Researcher: The target is a DUF3077 domain-containing protein from Pseudomonas, possibly just one domain of it, and the binder is an antibody Fv with a heavy chain (HC) and a light chain (LC).
Target: MKKPIPDPPCIRNTSHYYLINPDLNPADALTHTLELMSGIKTTLDEYICANAGEPGVPMLVNTVHQVQMVQALTSFVLQRDEQAP
Starting binder: VH: DVQLQESGPSLVKPSQTLSLTCSVTGDLVAIGAWSWIRKFPGNRLEYMGYVVNEDFSYYNPSLKSRISITRDTSKNQYYLDLNSVTTEDTATYYCANRYLDYWGQGTLVTVSA VL: DIVLTQSPATLSVTPGNSVSLSCRASQSIRRNLHWYQQKSHESPRLLIKYASTLESGIPSRFRGRGRGTRFRLSINSVETEDFGMYFCQQSRRSPKTFGGGTKLEIK

Predicted complex (target, then binder):
């Protein structure tokens, strides 16, 4: 059999160096989220551009659309938070 | 290392628009959140606002509709436009990231007739 | 806007002695207070974030403490490179605001 033992769930490298500061206010957290989403989108855009026409690229284009929706929703909440008294 | 550098005119006449550029190296403007701060004569610091993407910019209410902060990700720069300036806008202007842990060197802008 | 009041406005000290600077907020900012140093002709430099966390590269003679409305920055055994302006800054609510500063000068 060619599979390793057992079939693990997809293992993500959960960065042990990224700790959430408990004093982080909502606007800063939302801004960090937007920064992370922008980094993800930039990586995806670069790959899509470099690999135009390859199989699987349409799946990544769909992923970019999801990132854009997260950015839009996050920005909406951030705007409301920054305008709150 | 992240470096920010302000550029623009050092003298602006009253009622004109003050326009400054911040050039960023060592980080991507497209990914970050970027702010402008100014320091008046007498050491009073004022946070002016930030931009985080095309969908959202925050501006200090004290500046209201006079201020615009925009960015150009292809040049890795972001900008300050302050309209209808008066002599009270004379200050040293700093670019910085939104969290204020990286600052530019500052540029003195004098508003006078 | 949250007002930060720093005292004293000027503090004269002989190198080797220790000092303490105060920052008071007009309302609770919990621990969302940061300390900056600015020397002549330089940009502000972050020293302490979130009241007590030393920024990387800052000497251990700097120490921050406080929460709520009252905060202090202590400098043990002041060195000649420590003279300059010190600002507190709050990030609890927008707009971010700064204190009026304390000038640390040689006696």
């Amino acid at each position: 059999m060619k599979k390793p033992i057992p079939d693990p769930p997809c293992i993500r490298n959960t960065s042990h160096y990224y700790l959430i500061n408990p004093d982080l206010n909502p606007a800063d957290a939302l801004t960090h989220t937007l920064e992370l989403m922008s980094g993800i989108k930039t990586t995806l855009d670069e790959y899509i551009c470099a690999n135009a026409g390859e199989p699987g690229v349409p799946m990544l284009v769909n992923t970019v659309h999801q990132v854009q929706m997260v950015q839009a929703l996050t920005s909406f909440v951030l705007q409301r938070d920054e305008q709150a008294p | 290392d992240v470096q920010l550098q302000e550029s623009g005119p050092s003298l602006v006449k009253p009622s004109q628009t003050l326009s400054l550029t911040c050039s960023v190296t060592g980080d991507l403007v497209a990914i970050g959140a970027w702010s402008w701060i100014r320091k008046f004569p007498g050491n009073r610091l004022e946070y002016m606002g930030y931009v985080v993407n095309e969908d959202f910019s925050y501006y200090n209410p004290s500046l209201k509709s006079r201020i615009s902060i925009t960015r150009d990700t292809s040049k890795n720069q972001y900008y300050l436009d302050l309209n209808s300036v008066t002599t009270e806008d004379t200050a040293t202007y700093y670019c910085a990231n939104r969290y204020l842990d990286y600052w530019g060197q500052g540029t003195l802008v004098t508003v006078s007739a | 806007d949250i007002v930060l009041t720093q005292s004293p406005a000027t503090l004269s000290v002989t190198p080797g002695n220790s000092v303490s600077l105060s920052c008071r907020a007009s309302q609770s900012i919990r621990r969302n207070l940061h300390w900056y140093q600015q020397k002549s002709h330089e940009s502000p430099r972050l020293l302490i974030k979130y009241a007590s966390t030393l920024e990387s590269g800052i000497p251990s003679r700097f120490r921050g403490r406080g929460r709520g409305t009252r905060f202090r920055l202590s400098i043990n055994s002041v060195e000649t490179e420590d003279f300059g302006m010190y600002f507190c800054q709050q990030s609890r609510r927008s707009p971010k605001t700064f204190g009026g500063g304390t000038k640390l000068e040689i006696k």
Where does the binder sit?

Modeller: Mostly on helical residues of the target, from A27 to T42 and S75 to E82, plus loop residues N21 to N25 and P85. D23, D28, E35 and E82 make the site rich in negative charge. HC R98 forms salt bridges with D28 and E82, HC Y50 hydrogen-bonds to E82 and packs on it, and HC Y99 reaches D28, H32 and E35. On the light chain, R31 pairs with D23. Binder residues are numbered straight along each chain. Structures and outcomes alike are computed: any change in binding here is a forecast, and nobody has measured it.

Researcher: Take HC Y50W in CDR-H2 together with LC R31K in CDR-L1. Is this pair a favourable change for binding the target?

Modeller: No, it is predicted to be strongly unfavourable, so the working design stays as it is. Y50 starts with a hydrogen bond to target E82 and packing against it, while LC R31 has its salt bridge with D23. The mutant's pose is too uncertain to compare contacts. Tryptophan lacks tyrosine's hydroxyl, which may matter beside E82, but the two substitutions can't be separated.

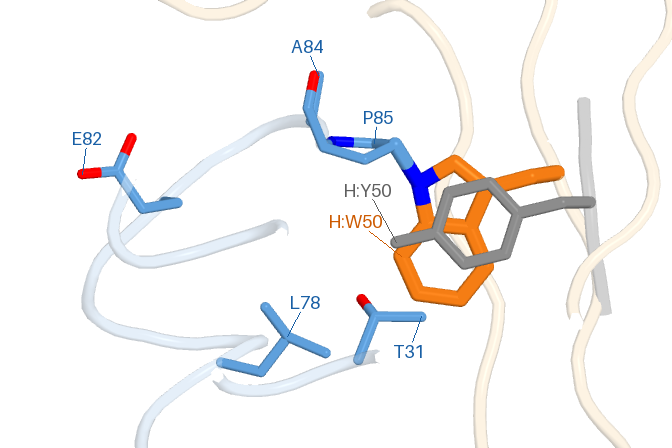
HC Y50W near target residues T31, L78, E82, A84 and P85, with the old side chain in gray, the new one in orange and the target's residues in blue. The close-ups each come from a single predicted structure, whose polar contacts are dashed; the discussion ignores those that don't recur across predictions.

Researcher: True or false: with HC N53L in CDR-H2 and LC N32S in CDR-L1, the binder no longer binds the target as well as the working design.

Modeller: False; it is predicted to bind about as well, though not better, so neither substitution is kept. N53 gives up its hydrogen bond to target S75, and L53 packs on L34 and Q71 instead. LC N32 loses a hydrogen bond to the backbone of D23, and S32 makes only slight contact there. Leucine's nonpolar packing possibly offsets the lost polar contacts.

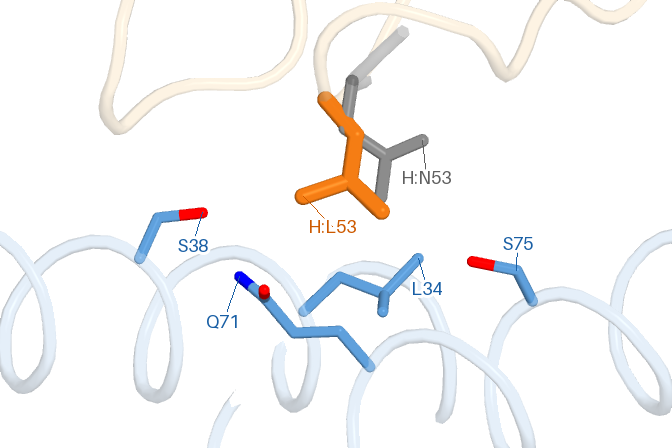
HC N53L near target residues L34, S38, Q71 and S75.

Researcher: If the binder carried HC G32R, a single substitution in CDR-H1, would its binding to the target get stronger?

Modeller: Yes, it is predicted to get stronger, and R32 joins the working design. G32 only grazes target E35, and in this model R32 does little more. Elsewhere, the backbone of LC R92 gains a hydrogen bond to N25, while HC R98 no longer packs on D28. The likeliest reason is charge: arginine puts a positive group near the acidic E35.

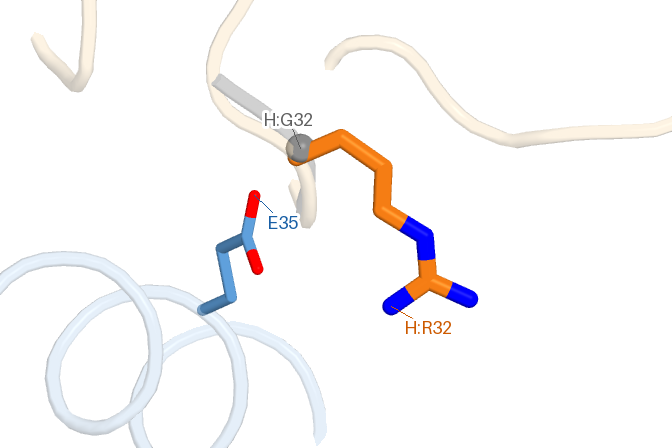
HC G32R beside target residue E35.

Researcher: Would HC Y50P, on its own, be a step backward for this binder?

Modeller: Yes, binding is predicted to worsen by a large margin, and Y50 stays. Y50 holds E82 by packing and a hydrogen bond. Proline has neither a hydroxyl nor an aromatic ring to replace them, which probably contributes. The mutant's pose is again too uncertain to show what becomes of the interface.

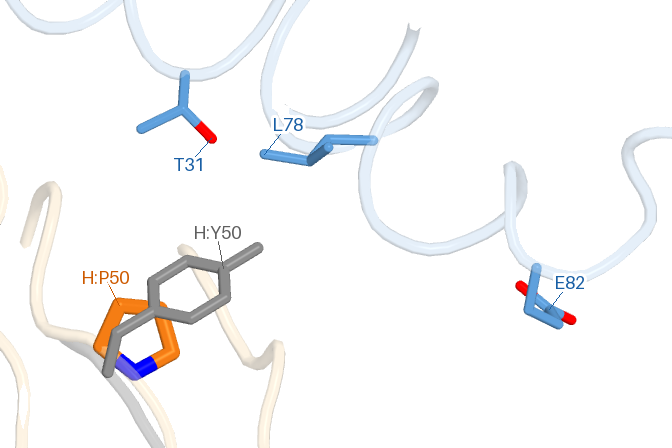
HC Y50P near target residues T31, L78 and E82.

Researcher: Would the variant with HC I31V in CDR-H1 and LC R30K in CDR-L1 hurt the binder's grip on the target?

Modeller: No, binding is predicted to hold steady, and the working design is unchanged. I31 packs on target S38 and G39, and V31 does the same; both are nonpolar and similar in size, which fits the result. LC R30 only brushes P22 and D23, and K30 has no lasting contact.

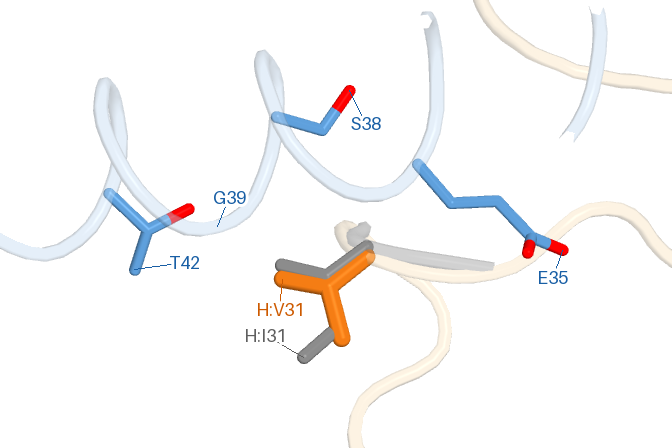
HC I31V near target residues E35, S38, G39 and T42.

Researcher: Next, HC Y99S in CDR-H3 with LC N32Y in CDR-L1. Is that favourable for binding?

Modeller: No, it is predicted to be unfavourable, and neither substitution is carried forward. Y99 packs on target D28, T31, H32 and E35 and hydrogen-bonds to H32 and E35; S99 keeps none of this. LC Y32 packs on L24 and N25 but drops the hydrogen bond to the D23 backbone. Serine is probably too small to fill tyrosine's place, though the pairing leaves the blame unsettled.

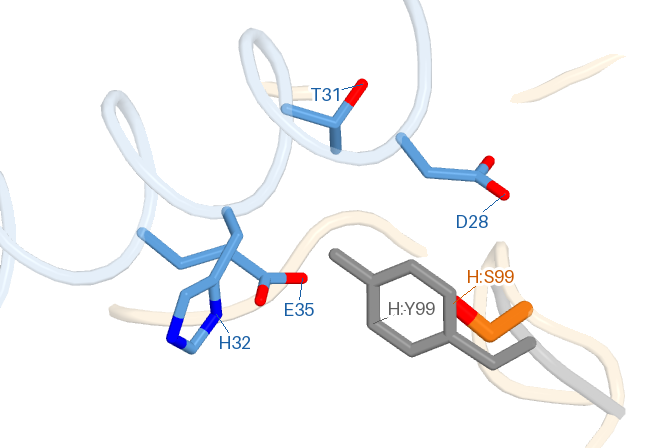
HC Y99S near target residues D28, T31, H32 and E35.

Researcher: True or false: with HC F56T in CDR-H2 and HC Y99K in CDR-H3, the binder no longer binds the target as well as the working design.

Modeller: False; the prediction is roughly a tie, and the working design stays. F56 packs on target L78, Q79 and E82, whereas T56 packs on L34 and S75 and hydrogen-bonds to S75. K99 loses all of Y99's contacts. Meanwhile HC R98 trades its salt bridge with E82 for one with E35, A33 packs on E35, and the D55 backbone hydrogen-bonds to Q79. These new contacts may compensate for the old ones.

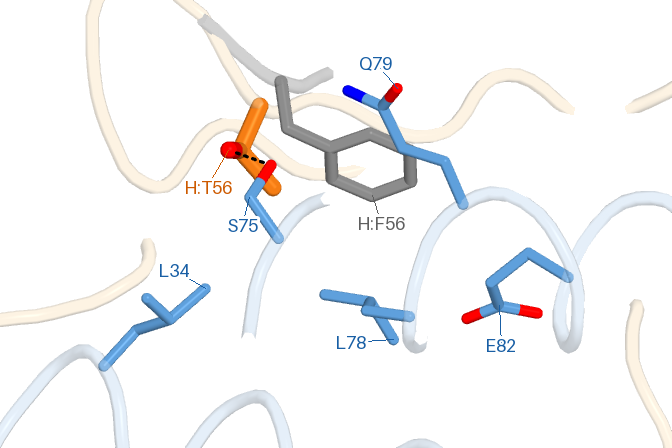
HC F56T near target residues L34, S75, L78, Q79 and E82.

Researcher: If the binder carried HC I31E in CDR-H1 and HC V52I in CDR-H2, would its binding get stronger?

Modeller: No, it is predicted to stay about the same, so both substitutions are left out. E31 still packs on target G39 but not S38, and I52 packs on L34 just as V52 does. F56 loses its packing on E82, and the LC R92 backbone loses its hydrogen bond to N25. Valine and isoleucine are close relatives, so little change at position 52 is unsurprising.

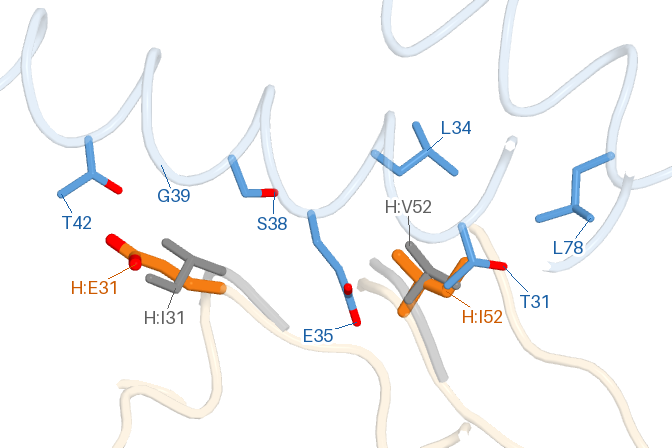
HC I31E and V52I near target residues T31, L34, E35, S38, G39, T42 and L78.

Researcher: Would HC R98H in CDR-H3, with LC R30Y in CDR-L1, be a step backward?

Modeller: More like standing still, by the prediction, and the working design keeps both arginines. R98 has salt bridges with target D28 and E82 and packs on T31. H98 keeps the T31 packing and a hydrogen bond to D28, but not the link to E82. HC Y99 also loses its contacts with the H32 side chain, and LC Y30 finds no stable partner. The contacts alone don't explain why so much loss costs so little.

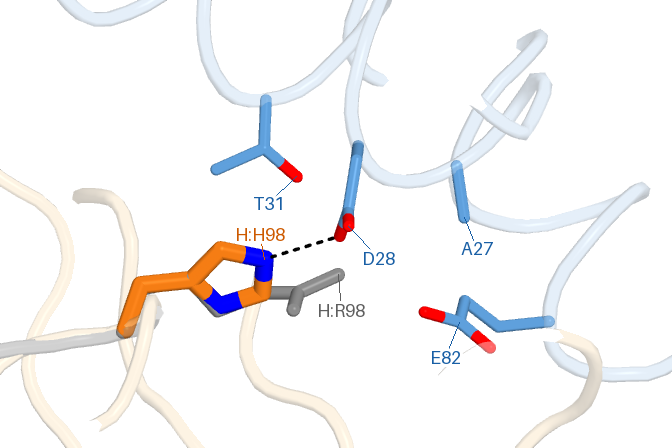
HC R98H near target residues A27, D28, T31 and E82.

Researcher: Would the variant with HC Y99F in CDR-H3 and LC S91L in CDR-L3 hurt the binder's grip?

Modeller: No, it is predicted to improve it, and both substitutions enter the working design. F99 still packs on target D28, T31 and H32, though it gives up Y99's hydrogen bonds to H32 and E35. L91 keeps the backbone hydrogen bond to N25 that S91 makes, while the one from the LC R92 backbone disappears. Keeping an aromatic ring at 99 may be what counts, but the contacts don't show where the gain comes from, or which substitution brings it.

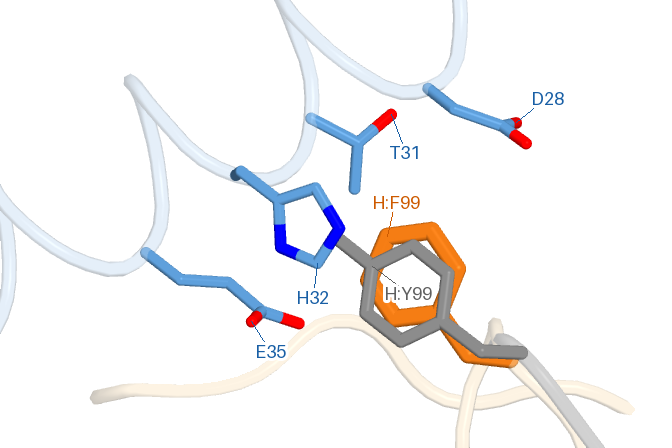
HC Y99F near target residues D28, T31, H32 and E35.

Researcher: Now two CDR-L3 substitutions, LC S94Q and LC K96R. Are they favourable together?

Modeller: Yes, the pair is predicted to be favourable, and both are kept. Q94 retains S94's hydrogen bond to target E82 and also packs on it, as its longer side chain allows. R96 keeps K96's salt bridge with D28 and adds a hydrogen bond to N25. LC N32 and LC Y50 gain hydrogen bonds to N25 and D28, against the loss of HC N53's bond to S75 and HC Y58's packing on E82. The gain belongs to the pair.

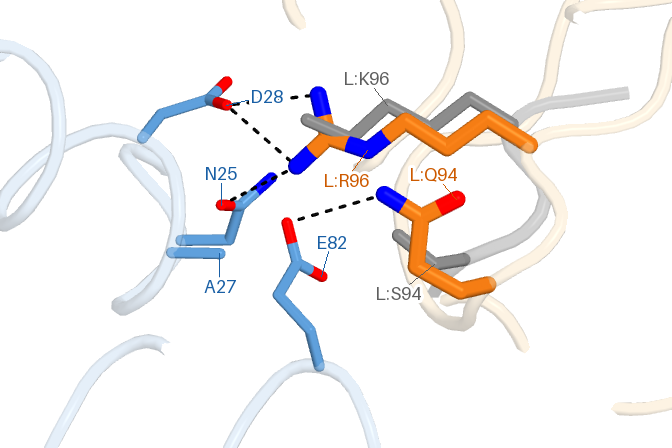
LC K96R and S94Q near target residues N25, A27, D28 and E82.

Researcher: True or false: with HC A33V in CDR-H1 and HC F56N in CDR-H2, the binder no longer binds as well as the working design.

Modeller: False; it is predicted to bind about equally well, and the working design stands. V33 keeps A33's backbone hydrogen bond to target E35 and adds packing on T31. N56 gives up F56's packing on L78, keeps it on Q79, and hydrogen-bonds to S75 and Q79. Polar contacts may be standing in for nonpolar ones at 56.

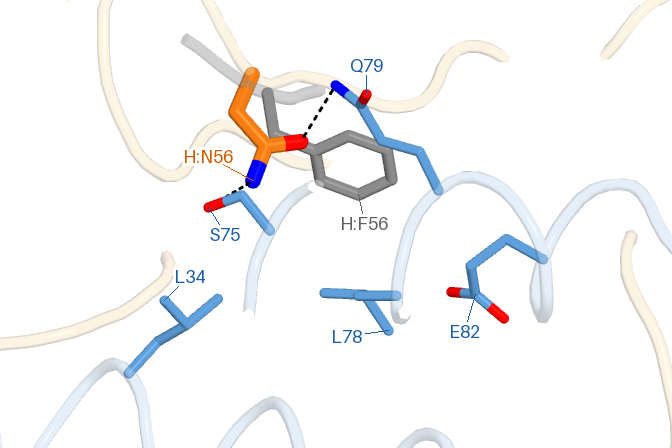
HC F56N near target residues L34, S75, L78, Q79 and E82.

Researcher: If the binder carried HC A33V again, this time with HC S57T in CDR-H2, would its binding get stronger?

Modeller: Yes, it is predicted to get stronger, and both substitutions are carried forward. V33 again packs on target T31 and keeps the backbone hydrogen bond to E35. Neither S57 nor T57 has a lasting contact with the target. F56 gains packing on S75, while V52 loses its packing on L34. Valine's extra nonpolar bulk against T31 is a plausible source of the gain, but V33 has not been tried alone.

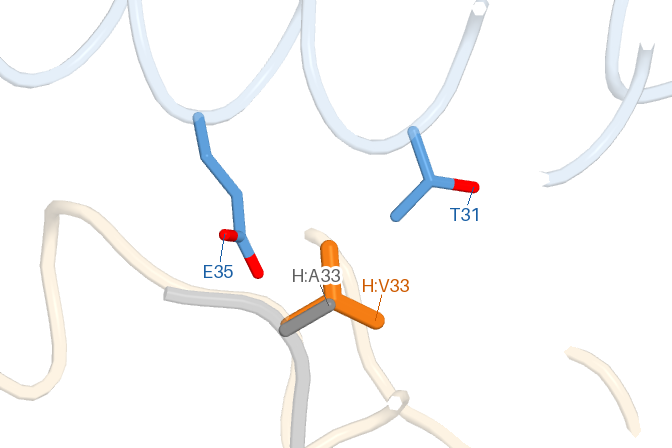
HC A33V near target residues T31 and E35.

Researcher: Would HC I31K in CDR-H1, with HC D55E in CDR-H2, be a step backward?

Modeller: No, the prediction is no real change, and neither is adopted. I31 packs on target S38 and G39; K31 packs on G39 and T42, perhaps through the nonpolar part of its chain. D55 and E55 both just graze Q79. HC R32, which has a salt bridge with E35 in the working design, loses it here.

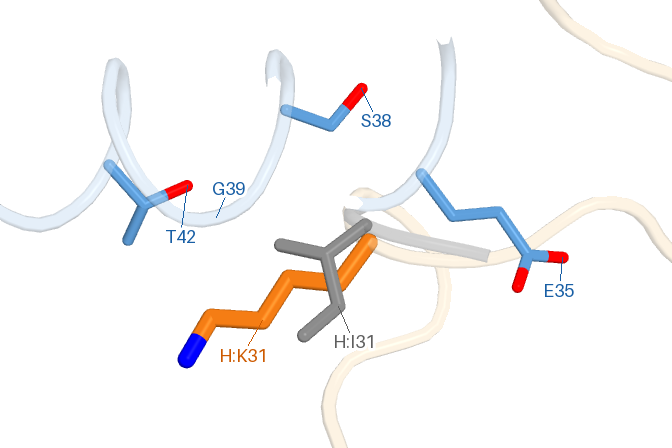
HC I31K near target residues E35, S38, G39 and T42.

Researcher: Would the variant with HC D55S in CDR-H2 and HC F99L in CDR-H3 hurt the binder's grip?

Modeller: Yes, it is predicted to weaken binding, so D55 and F99 remain. L99 packs on the same target residues as F99, namely D28, T31 and H32, and S55 grazes Q79 as D55 does. HC R98 even gains a hydrogen bond to T31. The contacts therefore don't account for the loss. Leucine's lack of an aromatic ring is one possible reason.

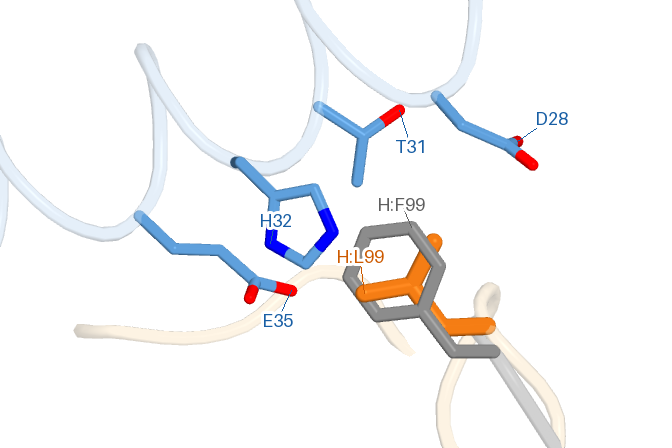
HC F99L near target residues D28, T31, H32 and E35.

Researcher: And LC Y50V in CDR-L2 with LC L91H in CDR-L3: is that favourable?

Modeller: No, it is predicted to be highly unfavourable, and the working design is untouched. LC Y50 packs on target N21, D23 and L24 and hydrogen-bonds to D28; V50 packs only on D23. H91 keeps the backbone hydrogen bond to N25 and adds one to D28. LC T53 loses its hydrogen bond to N21, and LC N32 switches from N25 to the D23 backbone. Valine is smaller and has no hydroxyl, a likely part of the problem, though H91 can't be cleared.

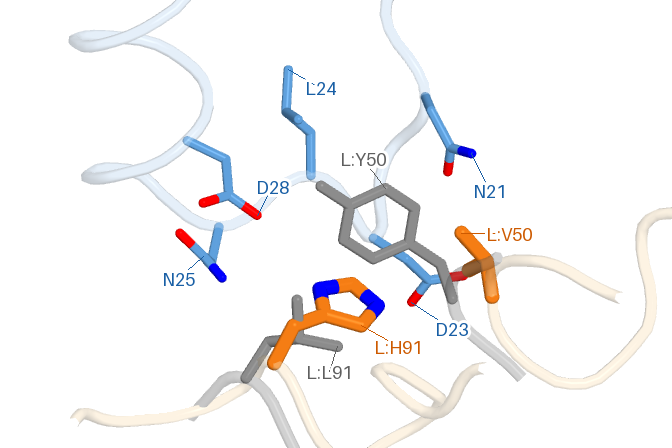
LC Y50V and L91H near target residues N21, D23, L24, N25 and D28.

Researcher: Which design comes out best overall?

Modeller: The working design after HC A33V and S57T. It also carries HC G32R and Y99F, and LC S91L, S94Q and K96R. It is predicted to bind far better than the starting binder, with a confidently modelled interface.
Best design: VH: DVQLQESGPSLVKPSQTLSLTCSVTGDLVAIRVWSWIRKFPGNRLEYMGYVVNEDFTYYNPSLKSRISITRDTSKNQYYLDLNSVTTEDTATYYCANRFLDYWGQGTLVTVSA VL: DIVLTQSPATLSVTPGNSVSLSCRASQSIRRNLHWYQQKSHESPRLLIKYASTLESGIPSRFRGRGRGTRFRLSINSVETEDFGMYFCQQLRRQPRTFGGGTKLEIK

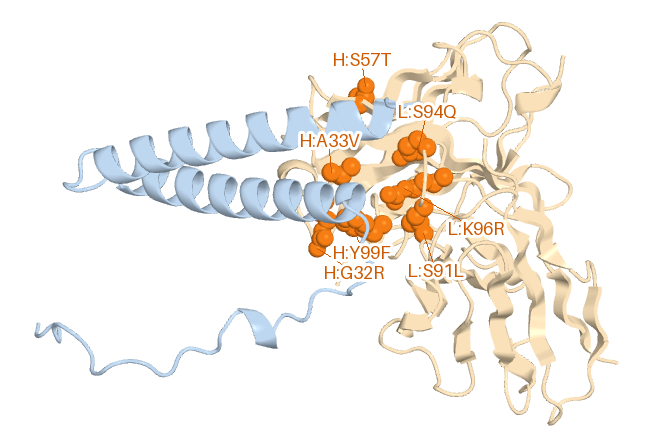
The whole final complex, with the target in pale blue, the binder in pale orange and the side chains that differ from the start as orange spheres.

Researcher: So what does this target want from a binder?

Modeller: The predictions favor positive or hydrogen-bonding side chains facing its acidic residues, with well-fitted nonpolar and aromatic groups between them. HC Y50, against E82, is the clearest position to leave alone: proline by itself is very costly, and tryptophan fares as badly in a pair. HC R32 near E35 is the one gain seen from a single substitution.

At HC 99, phenylalanine appears in an improved pair, while serine and leucine appear in weakened ones. Lysine holds even alongside F56T, so an aromatic ring looks preferred rather than essential. V33 suits the spot by T31, though its benefit isn't isolated.

On the light chain, R96 facing D28 and Q94 facing E82 are favored as a pair. Tyrosine at LC 50 looks worth keeping, since the mutant with valine there loses heavily. LC R31 pairs with D23, but its own importance is unresolved.

HC 31 and HC 56 look tolerant, as every pair tried there holds steady. HC R98 makes salt bridges with D28 and E82, yet histidine is also tolerated in its pair. The things to avoid are proline at HC 50, and probably small side chains at HC 99 and LC 50. A longer contact list is no guarantee either: some predicted gains come with contacts lost.